# Reading a Binder Interface, Step by Step: a DUF4352 Domain Target

The target is a DUF4352 domain-containing protein from unclassified Betaproteobacteria.

Target sequence: MASAQPLPSRSSDAAGVTVTVKSLGLTPGAKTWDFEIAMNTHTQTLDQDLARVSVLVDDGGKQYTPSAWKGDHPGGHHRKGVLQFAPVPGNPKSLELRIQGIGTPEVRVFAWTLR

Starting binder sequence: RQAEIQRLLDEYYAEADAALVEFYFNGGPEELTPEQQRELEEYQAEFNRLFAEAKARGLLTPEQIKMMEDDMRDNPKVALAHGKAYVEFLRRIL

The predicted pose of the binder on its target:
Amino acid sequence: MASAQPLPSRSSDAAGVTVTVKSLGLTPGAKTWDFEIAMNTHTQTLDQDLARVSVLVDDGGKQYTPSAWKGDHPGGHHRKGVLQFAPVPGNPKSLELRIQGIGTPEVRVFAWTLR
Amino acid sequence: RQAEIQRLLDEYYAEADAALVEFYFNGGPEELTPEQQRELEEYQAEFNRLFAEAKARGLLTPEQIKMMEDDMRDNPKVALAHGKAYVEFLRRIL
């Protein structure tokens, strides 16, 4: 499949950091499921290792860790990149991307209904 | 006065960050186009002039100065998104 319809972008604005997430398409036959991430702040340095602080959760509660981060190294006030996962088996009804430790102990949750 | 300047600056920060996200997610190749490069050069020149005047008038805190300098010295997409917003902001406080 050349492309799937992209999921709506989601945004979390907390602790002086705005995190924006956009899916690049989540087809069952894809090699990876990719999420574009942008982080922007004017109050702090963005030092987090996104591959270590992120998890994808399916509608059954199973958690999956990223396979890669292809993006800007830690540091600076503006970072972008792609957070990659292996495709989730079982045609999940919904997904949550959860990212922790971005300026606050609270977890940032980005949710989508797939079907 | 400073609270109002900071509040206005926060609005322009949000504008710049939204433009930057649009660049990141929809902007095509990593390099600026020739038109975008000319636009950056124009905004950089105008920013430098207005920024010097705002500093001379004591309108900006050291923290605001450093953040604006960092953004304009970042990679070209960051600098372009912020250059437009900062020129508009500086025009409003001068």

Structures and outcomes here are all computed: each verdict is a predicted change in binding, and nothing was measured.

## 1. Y13W + F23Y + F25A

How is the thermodynamic favourability of binding affected by Y13W + F23Y + F25A, made together on the starting binder? It is predicted to go up, plainly, and the triple mutant becomes the current lead. W13, on helix 1, still rests against target H42, as Y13 did. Residue 23 has no steady target contact before or after. F25 covered target T20, K22, E36, I37 and A38, whereas A25 only grazes S9 and K22. Nearby, binder Y24 adds T20 to its contacts with A38 and K80. The contacts don't explain why losing so much of F25's surface should help, or which mutation matters most.

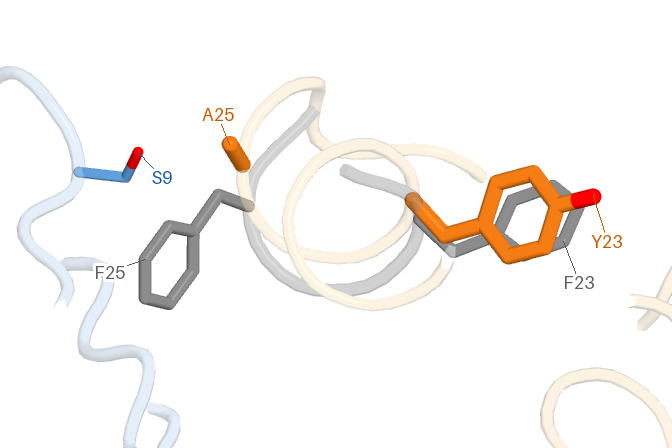
F25A and F23Y near target S9, with the old side chains in gray, the new ones in orange and the target in blue. Only one of the repeated predictions is pictured each time, with dashes for its possible hydrogen bonds; some don't hold up in repeat predictions, and the text doesn't count them.

## 2. V21K + A25L + D71E

V21K + A25L + D71E would impair the current lead's recognition of the target: true? True, and by a wide margin in the prediction, so the lead stays. On helix 1, V21 rested against target S11; K21 makes only marginal contact with S11, D13 and T20. L25 gains a contact with T20, and E71, on helix 3, hydrogen-bonds to H42 as well as H78. One possible cost is the long, charged lysine replacing a compact greasy side chain, but the contacts alone don't account for so large a drop.

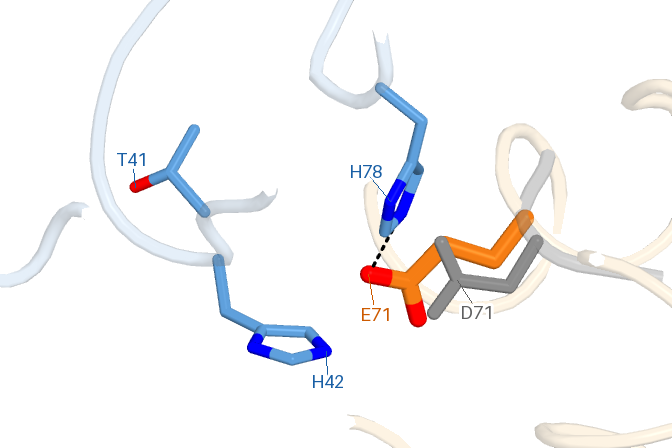
D71E beside target T41, H42 and H78.

## 3. D17P + A25N + V78G

Would the D17P + A25N + V78G variant be a stronger or a weaker candidate for binding the target? Much weaker, the model predicts, and the lead is kept. In the lead, D17 lies in helix 1 near target T18, N40 and H42, A25 grazes S9 and K22, and V78 on helix 4 rests against H78. The variant has no reliably predicted placement, so its new contacts can't be read. Proline inside a helix is a likely culprit, since it disrupts the backbone hydrogen bonding that holds a helix together, though the mutations were not separated.

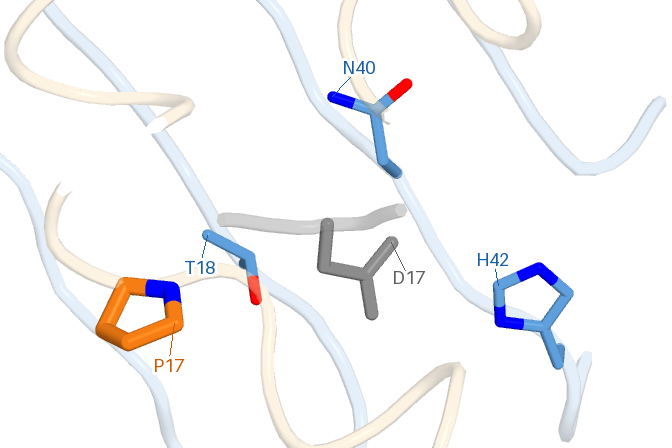
D17P, with the variant laid onto the earlier pose, near target T18, N40 and H42.

## 4. L20N + Y24F + E30Q

How is the favourability of binding affected by L20N + Y24F + E30Q? It is predicted to go down sharply, leaving the current lead in place. There, L20 sits against target N40, Y24 covers T20, A38 and K80, and E30, in the loop after helix 1, forms a salt bridge with K80. No dependable pose emerges for the variant. Glutamine has no charge, so losing the salt bridge may contribute; how much each mutation costs is unknown.

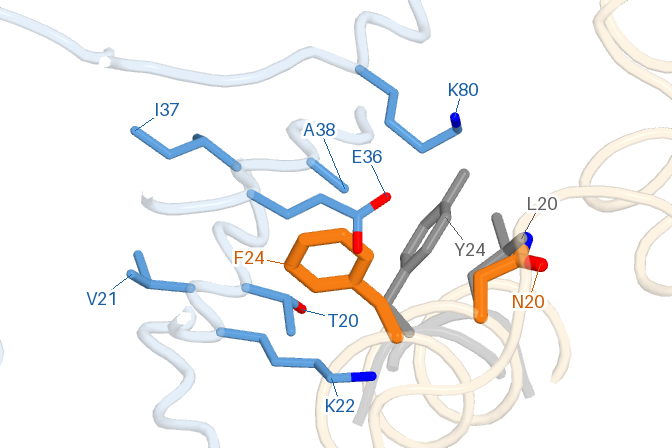
Y24F and L20N, laid onto the earlier pose, around target T20, V21, K22, E36, I37, A38 and K80.

## 5. W13S + D17Y + G27E

W13S + D17Y + G27E would impair recognition of the target: true? True, recognition is expected to be badly impaired, and the lead does not change. W13 rests against target H42, D17 lies close to T18, N40 and H42, and G27, in the loop, just reaches K22. The variant's placement is too uncertain to show what replaces these contacts. A plausible loss is the broad aromatic surface at 13, which serine is far too small to replace.

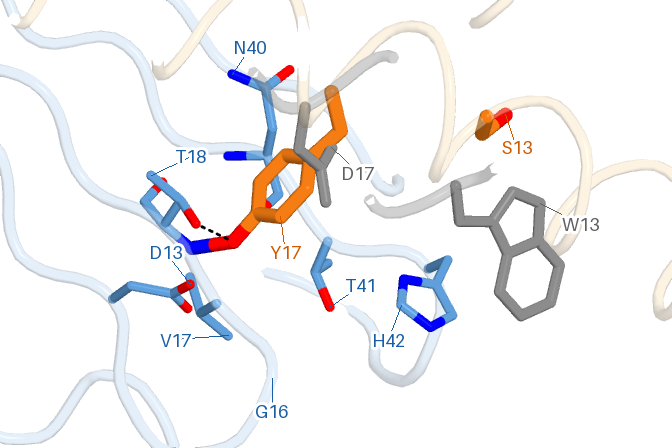
D17Y and W13S near target D13, G16, V17, T18, N40, T41 and H42.

## 6. D17V + Y24A + E30V

Would the D17V + Y24A + E30V variant be a stronger or a weaker candidate? Far weaker, by prediction; the current lead carries on. Y24 covers target T20, A38 and K80, E30 pairs with K80, and D17 sits at the edge of T18, N40 and H42. The model can't settle where the variant binds. Alanine at 24 removes a whole aromatic ring from the middle of the contact area, which probably hurts, though the other two mutations may share the blame.

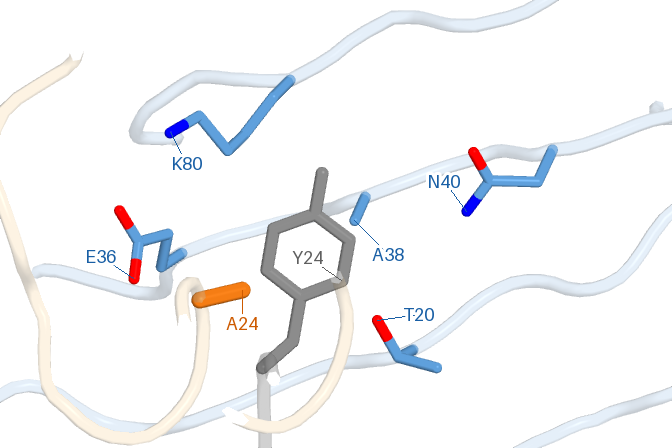
Y24A near target T20, E36, A38, N40 and K80.

## 7. L20D + E30F + D74E

How do L20D + E30F + D74E affect the favourability of binding? It is predicted to fall a long way, so the lead remains. L20 lies against target N40, E30 holds its salt bridge with K80, and D74, in the loop before helix 4, touches H78. With no trustworthy pose for the variant, the new contacts stay unknown. Phenylalanine cannot form a salt bridge with K80, which may be part of the cost.

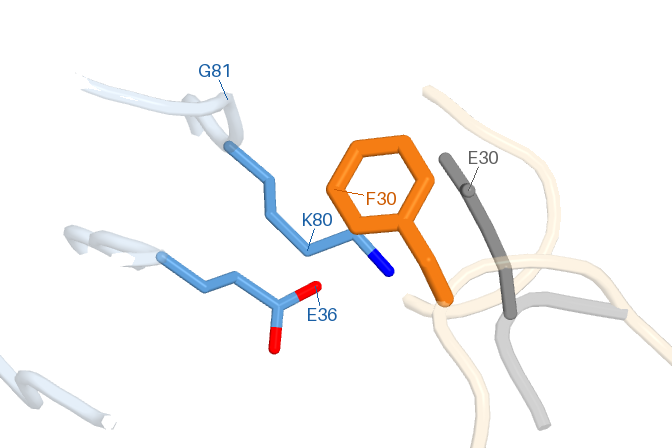
E30F near target E36, K80 and G81.

## 8. G27A + D71F + Y86H

G27A + D71F + Y86H would impair recognition of the target: true? True, with a large predicted loss, and the lead is unchanged. D71 hydrogen-bonds to target H78 from helix 3. G27 has slight contact with K22, and Y86, on helix 4, has slight contact with H42. The variant yields no pose worth reading. The likeliest weak point is D71F, because a phenylalanine side chain cannot hydrogen-bond to H78 as aspartate does.

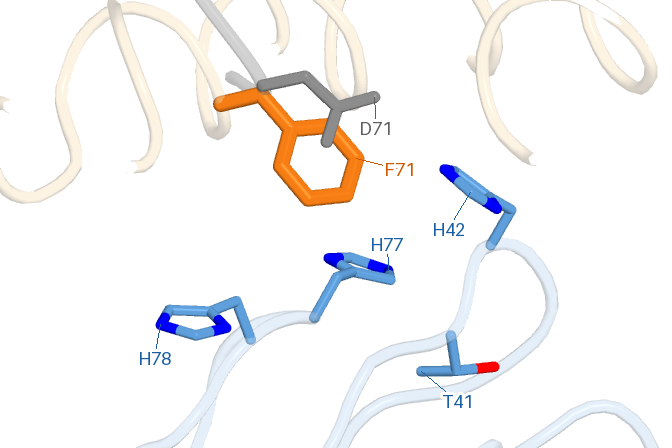
D71F near target T41, H42, H77 and H78.

## 9. V21Q + M67Y + D74K

Would the V21Q + M67Y + D74K variant be a stronger or a weaker candidate? Much weaker, it is predicted, and the current lead holds. V21 rests against target S11, M67 on helix 3 lies over H42 and H77, and D74 meets H78. None of these can be traced in the variant, whose placement is unclear. Exchanging greasy valine for polar glutamine may be one cost, but all three mutations touch the interface and nothing here separates them.

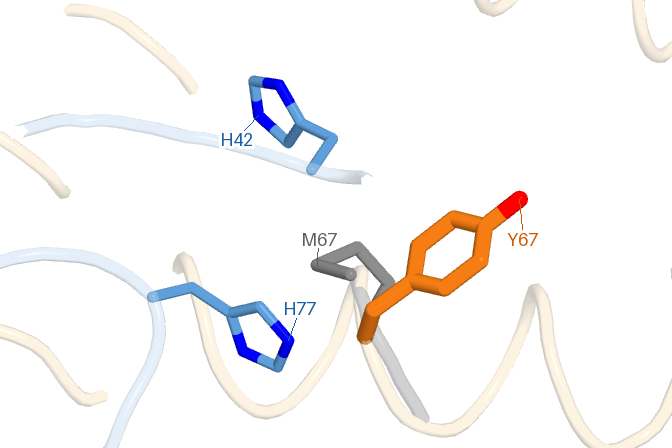
M67Y, laid onto the earlier pose, near target H42 and H77.

## 10. W13Y + A25S + D71E

How is the favourability of binding affected by W13Y + A25S + D71E? It is predicted to drop heavily, so the lead stays as it was. W13Y restores the starting residue, which also rested against target H42. A25 only brushes S9 and K22, and D71 hydrogen-bonds to H78. D71E keeps the negative charge, and in step 2 it kept that bond too. The variant has no reliable pose, and the contacts don't explain the size of the fall.

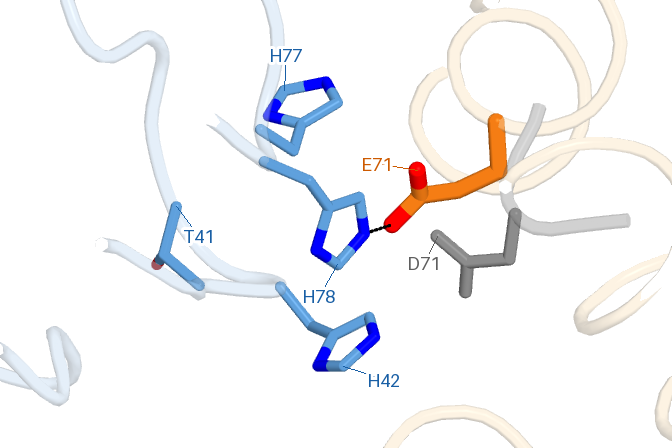
D71E near target T41, H42, H77 and H78.

## 11. V21I + Y24F + A25I

V21I + Y24F + A25I would impair recognition of the target: true? Not true; recognition is predicted to improve, plainly, and this variant becomes the current lead. F24 now covers target T20, K22, E36, I37 and A38, much the same patch F25 covered in the starting binder, and its backbone hydrogen-bonds to K22. I25 sits against S9 and T20, with a backbone hydrogen bond of its own to K22, and I21 moves from S11 to T18. Greasy side chains probably suit this patch, which includes I37 and A38. Y24F also appeared in step 4's poor variant, so its companions matter.

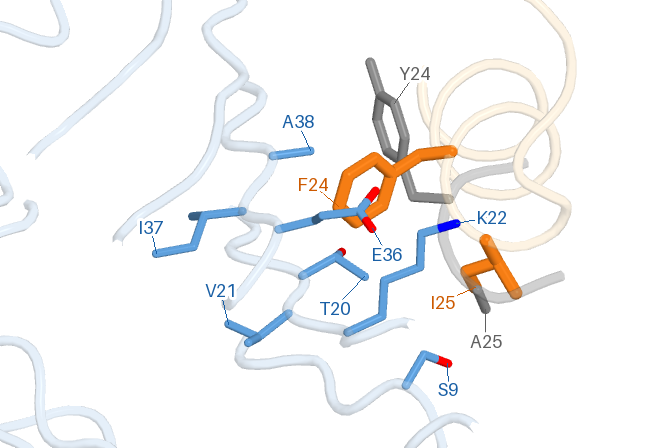
Y24F and A25I near target S9, T20, V21, K22, E36, I37 and A38.

## 12. L20I + G27Y + H82N

Would the L20I + G27Y + H82N variant be a stronger or a weaker candidate than this new lead? Far weaker, it is predicted, so the lead from step 11 stays. L20 rests on target H78 in the lead, but I20 only skims N40 and H78. Y27 gains contact with K22 and L24. H82, on helix 4, lies against H42 and H78 and hydrogen-bonds to H42; N82 scarcely reaches either. Asparagine is smaller and has no aromatic ring, which may be why it covers the histidines poorly.

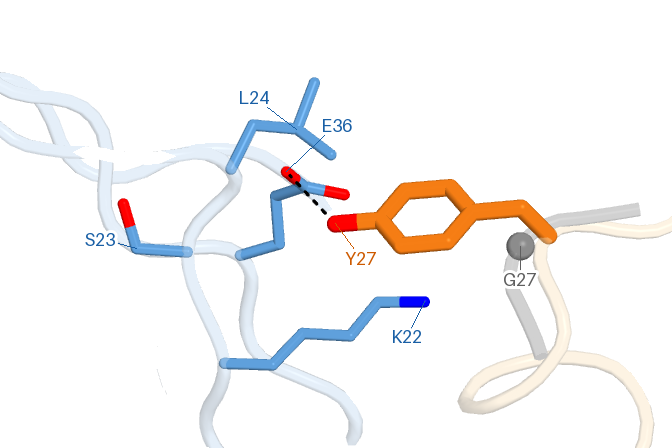
G27Y near target K22, S23, L24 and E36.

## 13. I25D + V78L + Y86L

How do I25D + V78L + Y86L affect the favourability of binding? It is predicted to go down steeply, and the lead is retained. I25 sits against target S9 and T20, V78 rests on H78, and Y86 has a marginal contact with H42. The variant's pose is too doubtful to interpret. Aspartate puts a charge where a greasy side chain was in contact, a probable penalty, although V78L and Y86L can't be cleared.

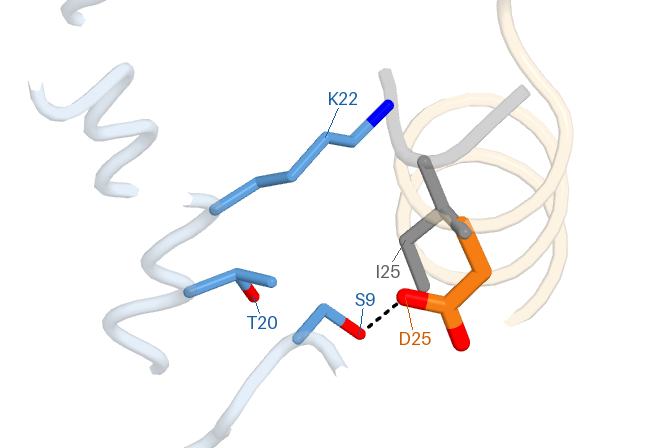
I25D near target S9, T20 and K22.

## 14. F24Y + D71E + K77T

F24Y + D71E + K77T would impair recognition of the target: true? True, and severely, according to the prediction; the lead does not move. Y24 keeps target A38 and picks up K80, but loses T20, K22, E36 and I37, along with the backbone hydrogen bond to K22. E71 still hydrogen-bonds to H42 and H78, and residue 77 has no steady contact either way. Tyrosine's added polar hydroxyl may fit this greasy patch less well than phenylalanine.

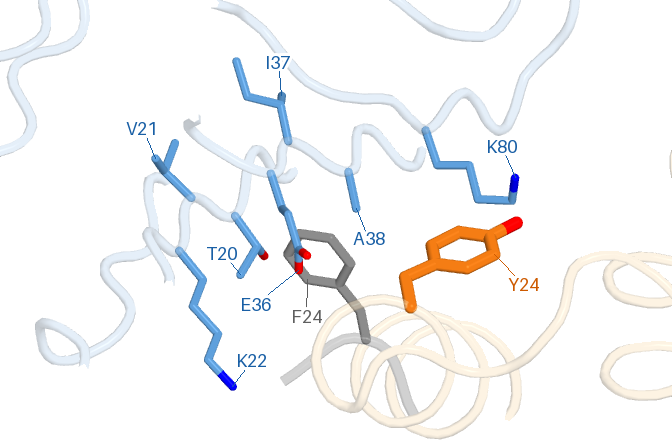
F24Y near target T20, V21, K22, E36, I37, A38 and K80.

## 15. D17F + E30D + D71N

Would the D17F + E30D + D71N variant be a stronger or a weaker candidate? Much weaker, by prediction, and the lead is kept. The binder lands on the target differently. D17 rested against target N40, but F17 lies against V55, Q63, R98 and V107. D30 pairs with R52 instead of K80, and the N71 side chain hydrogen-bonds to the backbone of G61 and Q63. A large greasy ring at 17 may favour this other surface, though the three mutations can't be told apart.

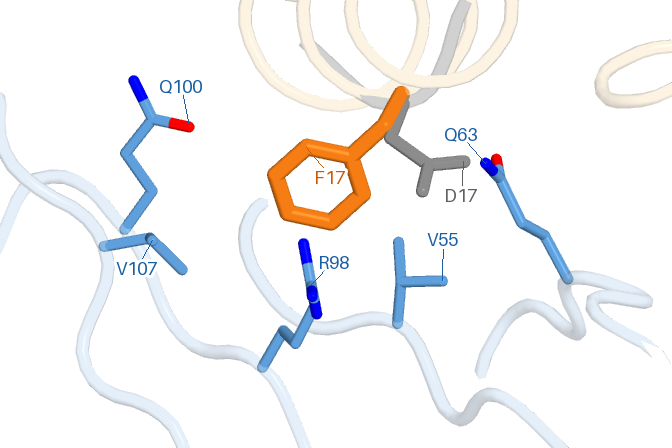
D17F, with the old binder laid onto the new pose, near target V55, Q63, R98, Q100 and V107.

## 16. F24N + I25Y + H82S

How is the favourability of binding affected by F24N + I25Y + H82S? It is predicted to go down by a wide margin, so the lead stands. The pose shifts. N24 has only slight contact with target E36 and K80, Y25 moves onto G71, K80 and G81, and S82 has lost both H42 and H78. Small, polar asparagine probably cannot replace the greasy cover F24 gives around I37 and A38.

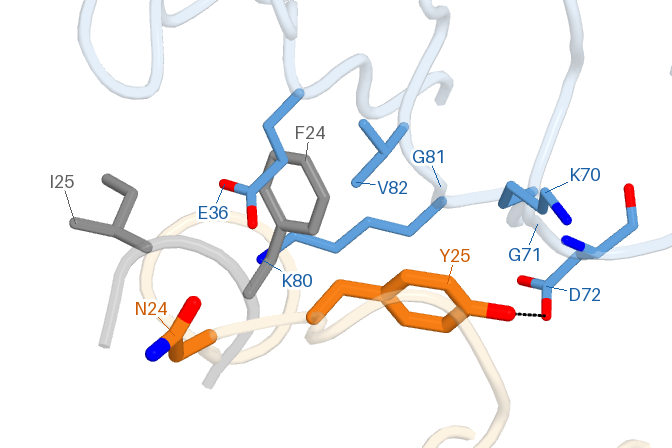
I25Y and F24N, with the old binder laid onto the new pose, near target E36, K70, G71, D72, K80, G81 and V82.

## 17. W13Y + I21Q + I25A

W13Y + I21Q + I25A would impair recognition of the target: true? True, a large loss is predicted, and the current lead remains. W13 lies on target H42, I21 on T18, and I25 on S9 and T20. The variant has no settled placement. I21Q and I25A both reduce greasy surface on helix 1, a reasonable explanation, but W13Y may also contribute.

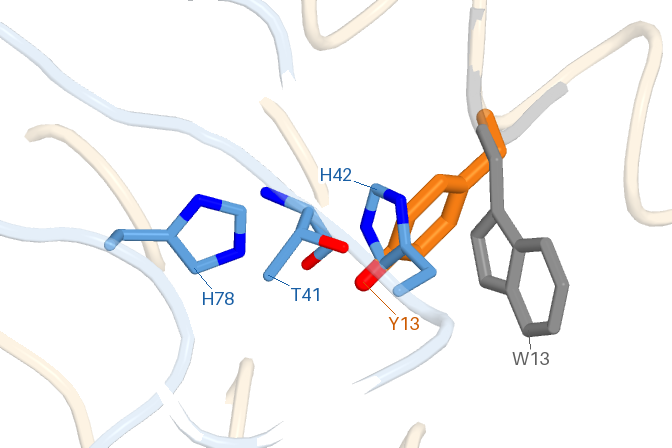
W13Y, laid onto the earlier pose, near target T41, H42 and H78.

## 18. I21Q + I25A + D74E

Would the I21Q + I25A + D74E variant be a stronger or a weaker candidate? Far weaker, it is predicted, and the lead is unchanged. I21Q and I25A return from step 17, now without W13Y, so a change at 13 is not needed for a large predicted loss. D74 only just meets target H78. Again no firm pose appears, and the reduced greasy surface at 21 and 25 is the likelier cause.

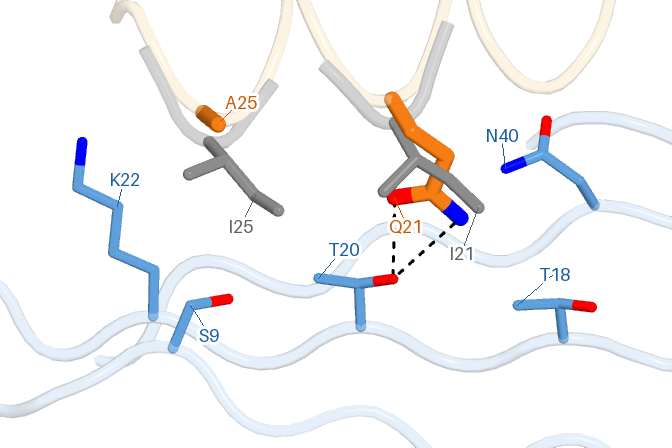
I21Q and I25A near target S9, T18, T20, K22 and N40.

## The overall best

The lead from step 11 is the overall best, and it is predicted to bind far better than the starting binder. It carries Y13W, V21I, F23Y, Y24F and F25I.

Final binder sequence: RQAEIQRLLDEYWAEADAALIEYFINGGPEELTPEQQRELEEYQAEFNRLFAEAKARGLLTPEQIKMMEDDMRDNPKVALAHGKAYVEFLRRIL

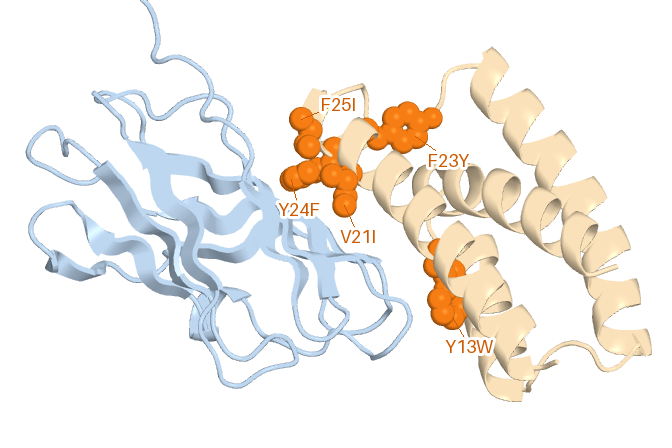
The whole final complex, with the target in pale blue, the binder in pale orange and the side chains that differ from the start as orange spheres.

## What this target wants from a binder

The predictions favor a greasy face on helix 1. Phenylalanine at 24 covers target T20, K22, E36, I37 and A38, with isoleucine at 25 on S9 and T20 and isoleucine at 21 on T18. Glutamine or lysine at 21 is best avoided, as are aspartate or asparagine at 25. Tyrosine at 24 and alanine at 25 served together in an earlier lead, so their fit depends on their neighbours.

Around the target's histidines, the predictions favor tryptophan at 13 on H42, leucine at 20 and valine at 78 on H78, methionine at 67 on H42 and H77, and histidine at 82 on H42 and H78. At 71, aspartate hydrogen-bonds to H42 and H78. Even glutamate there came only with large predicted losses, though always alongside other mutations.

Near the edges, aspartate at 17 and glutamate at 30 are favored, the latter for its salt bridge with K80. Every replacement tried at either position accompanied a large predicted loss. Because mutations came in threes, these are preferences for whole combinations, not proven rules for single residues.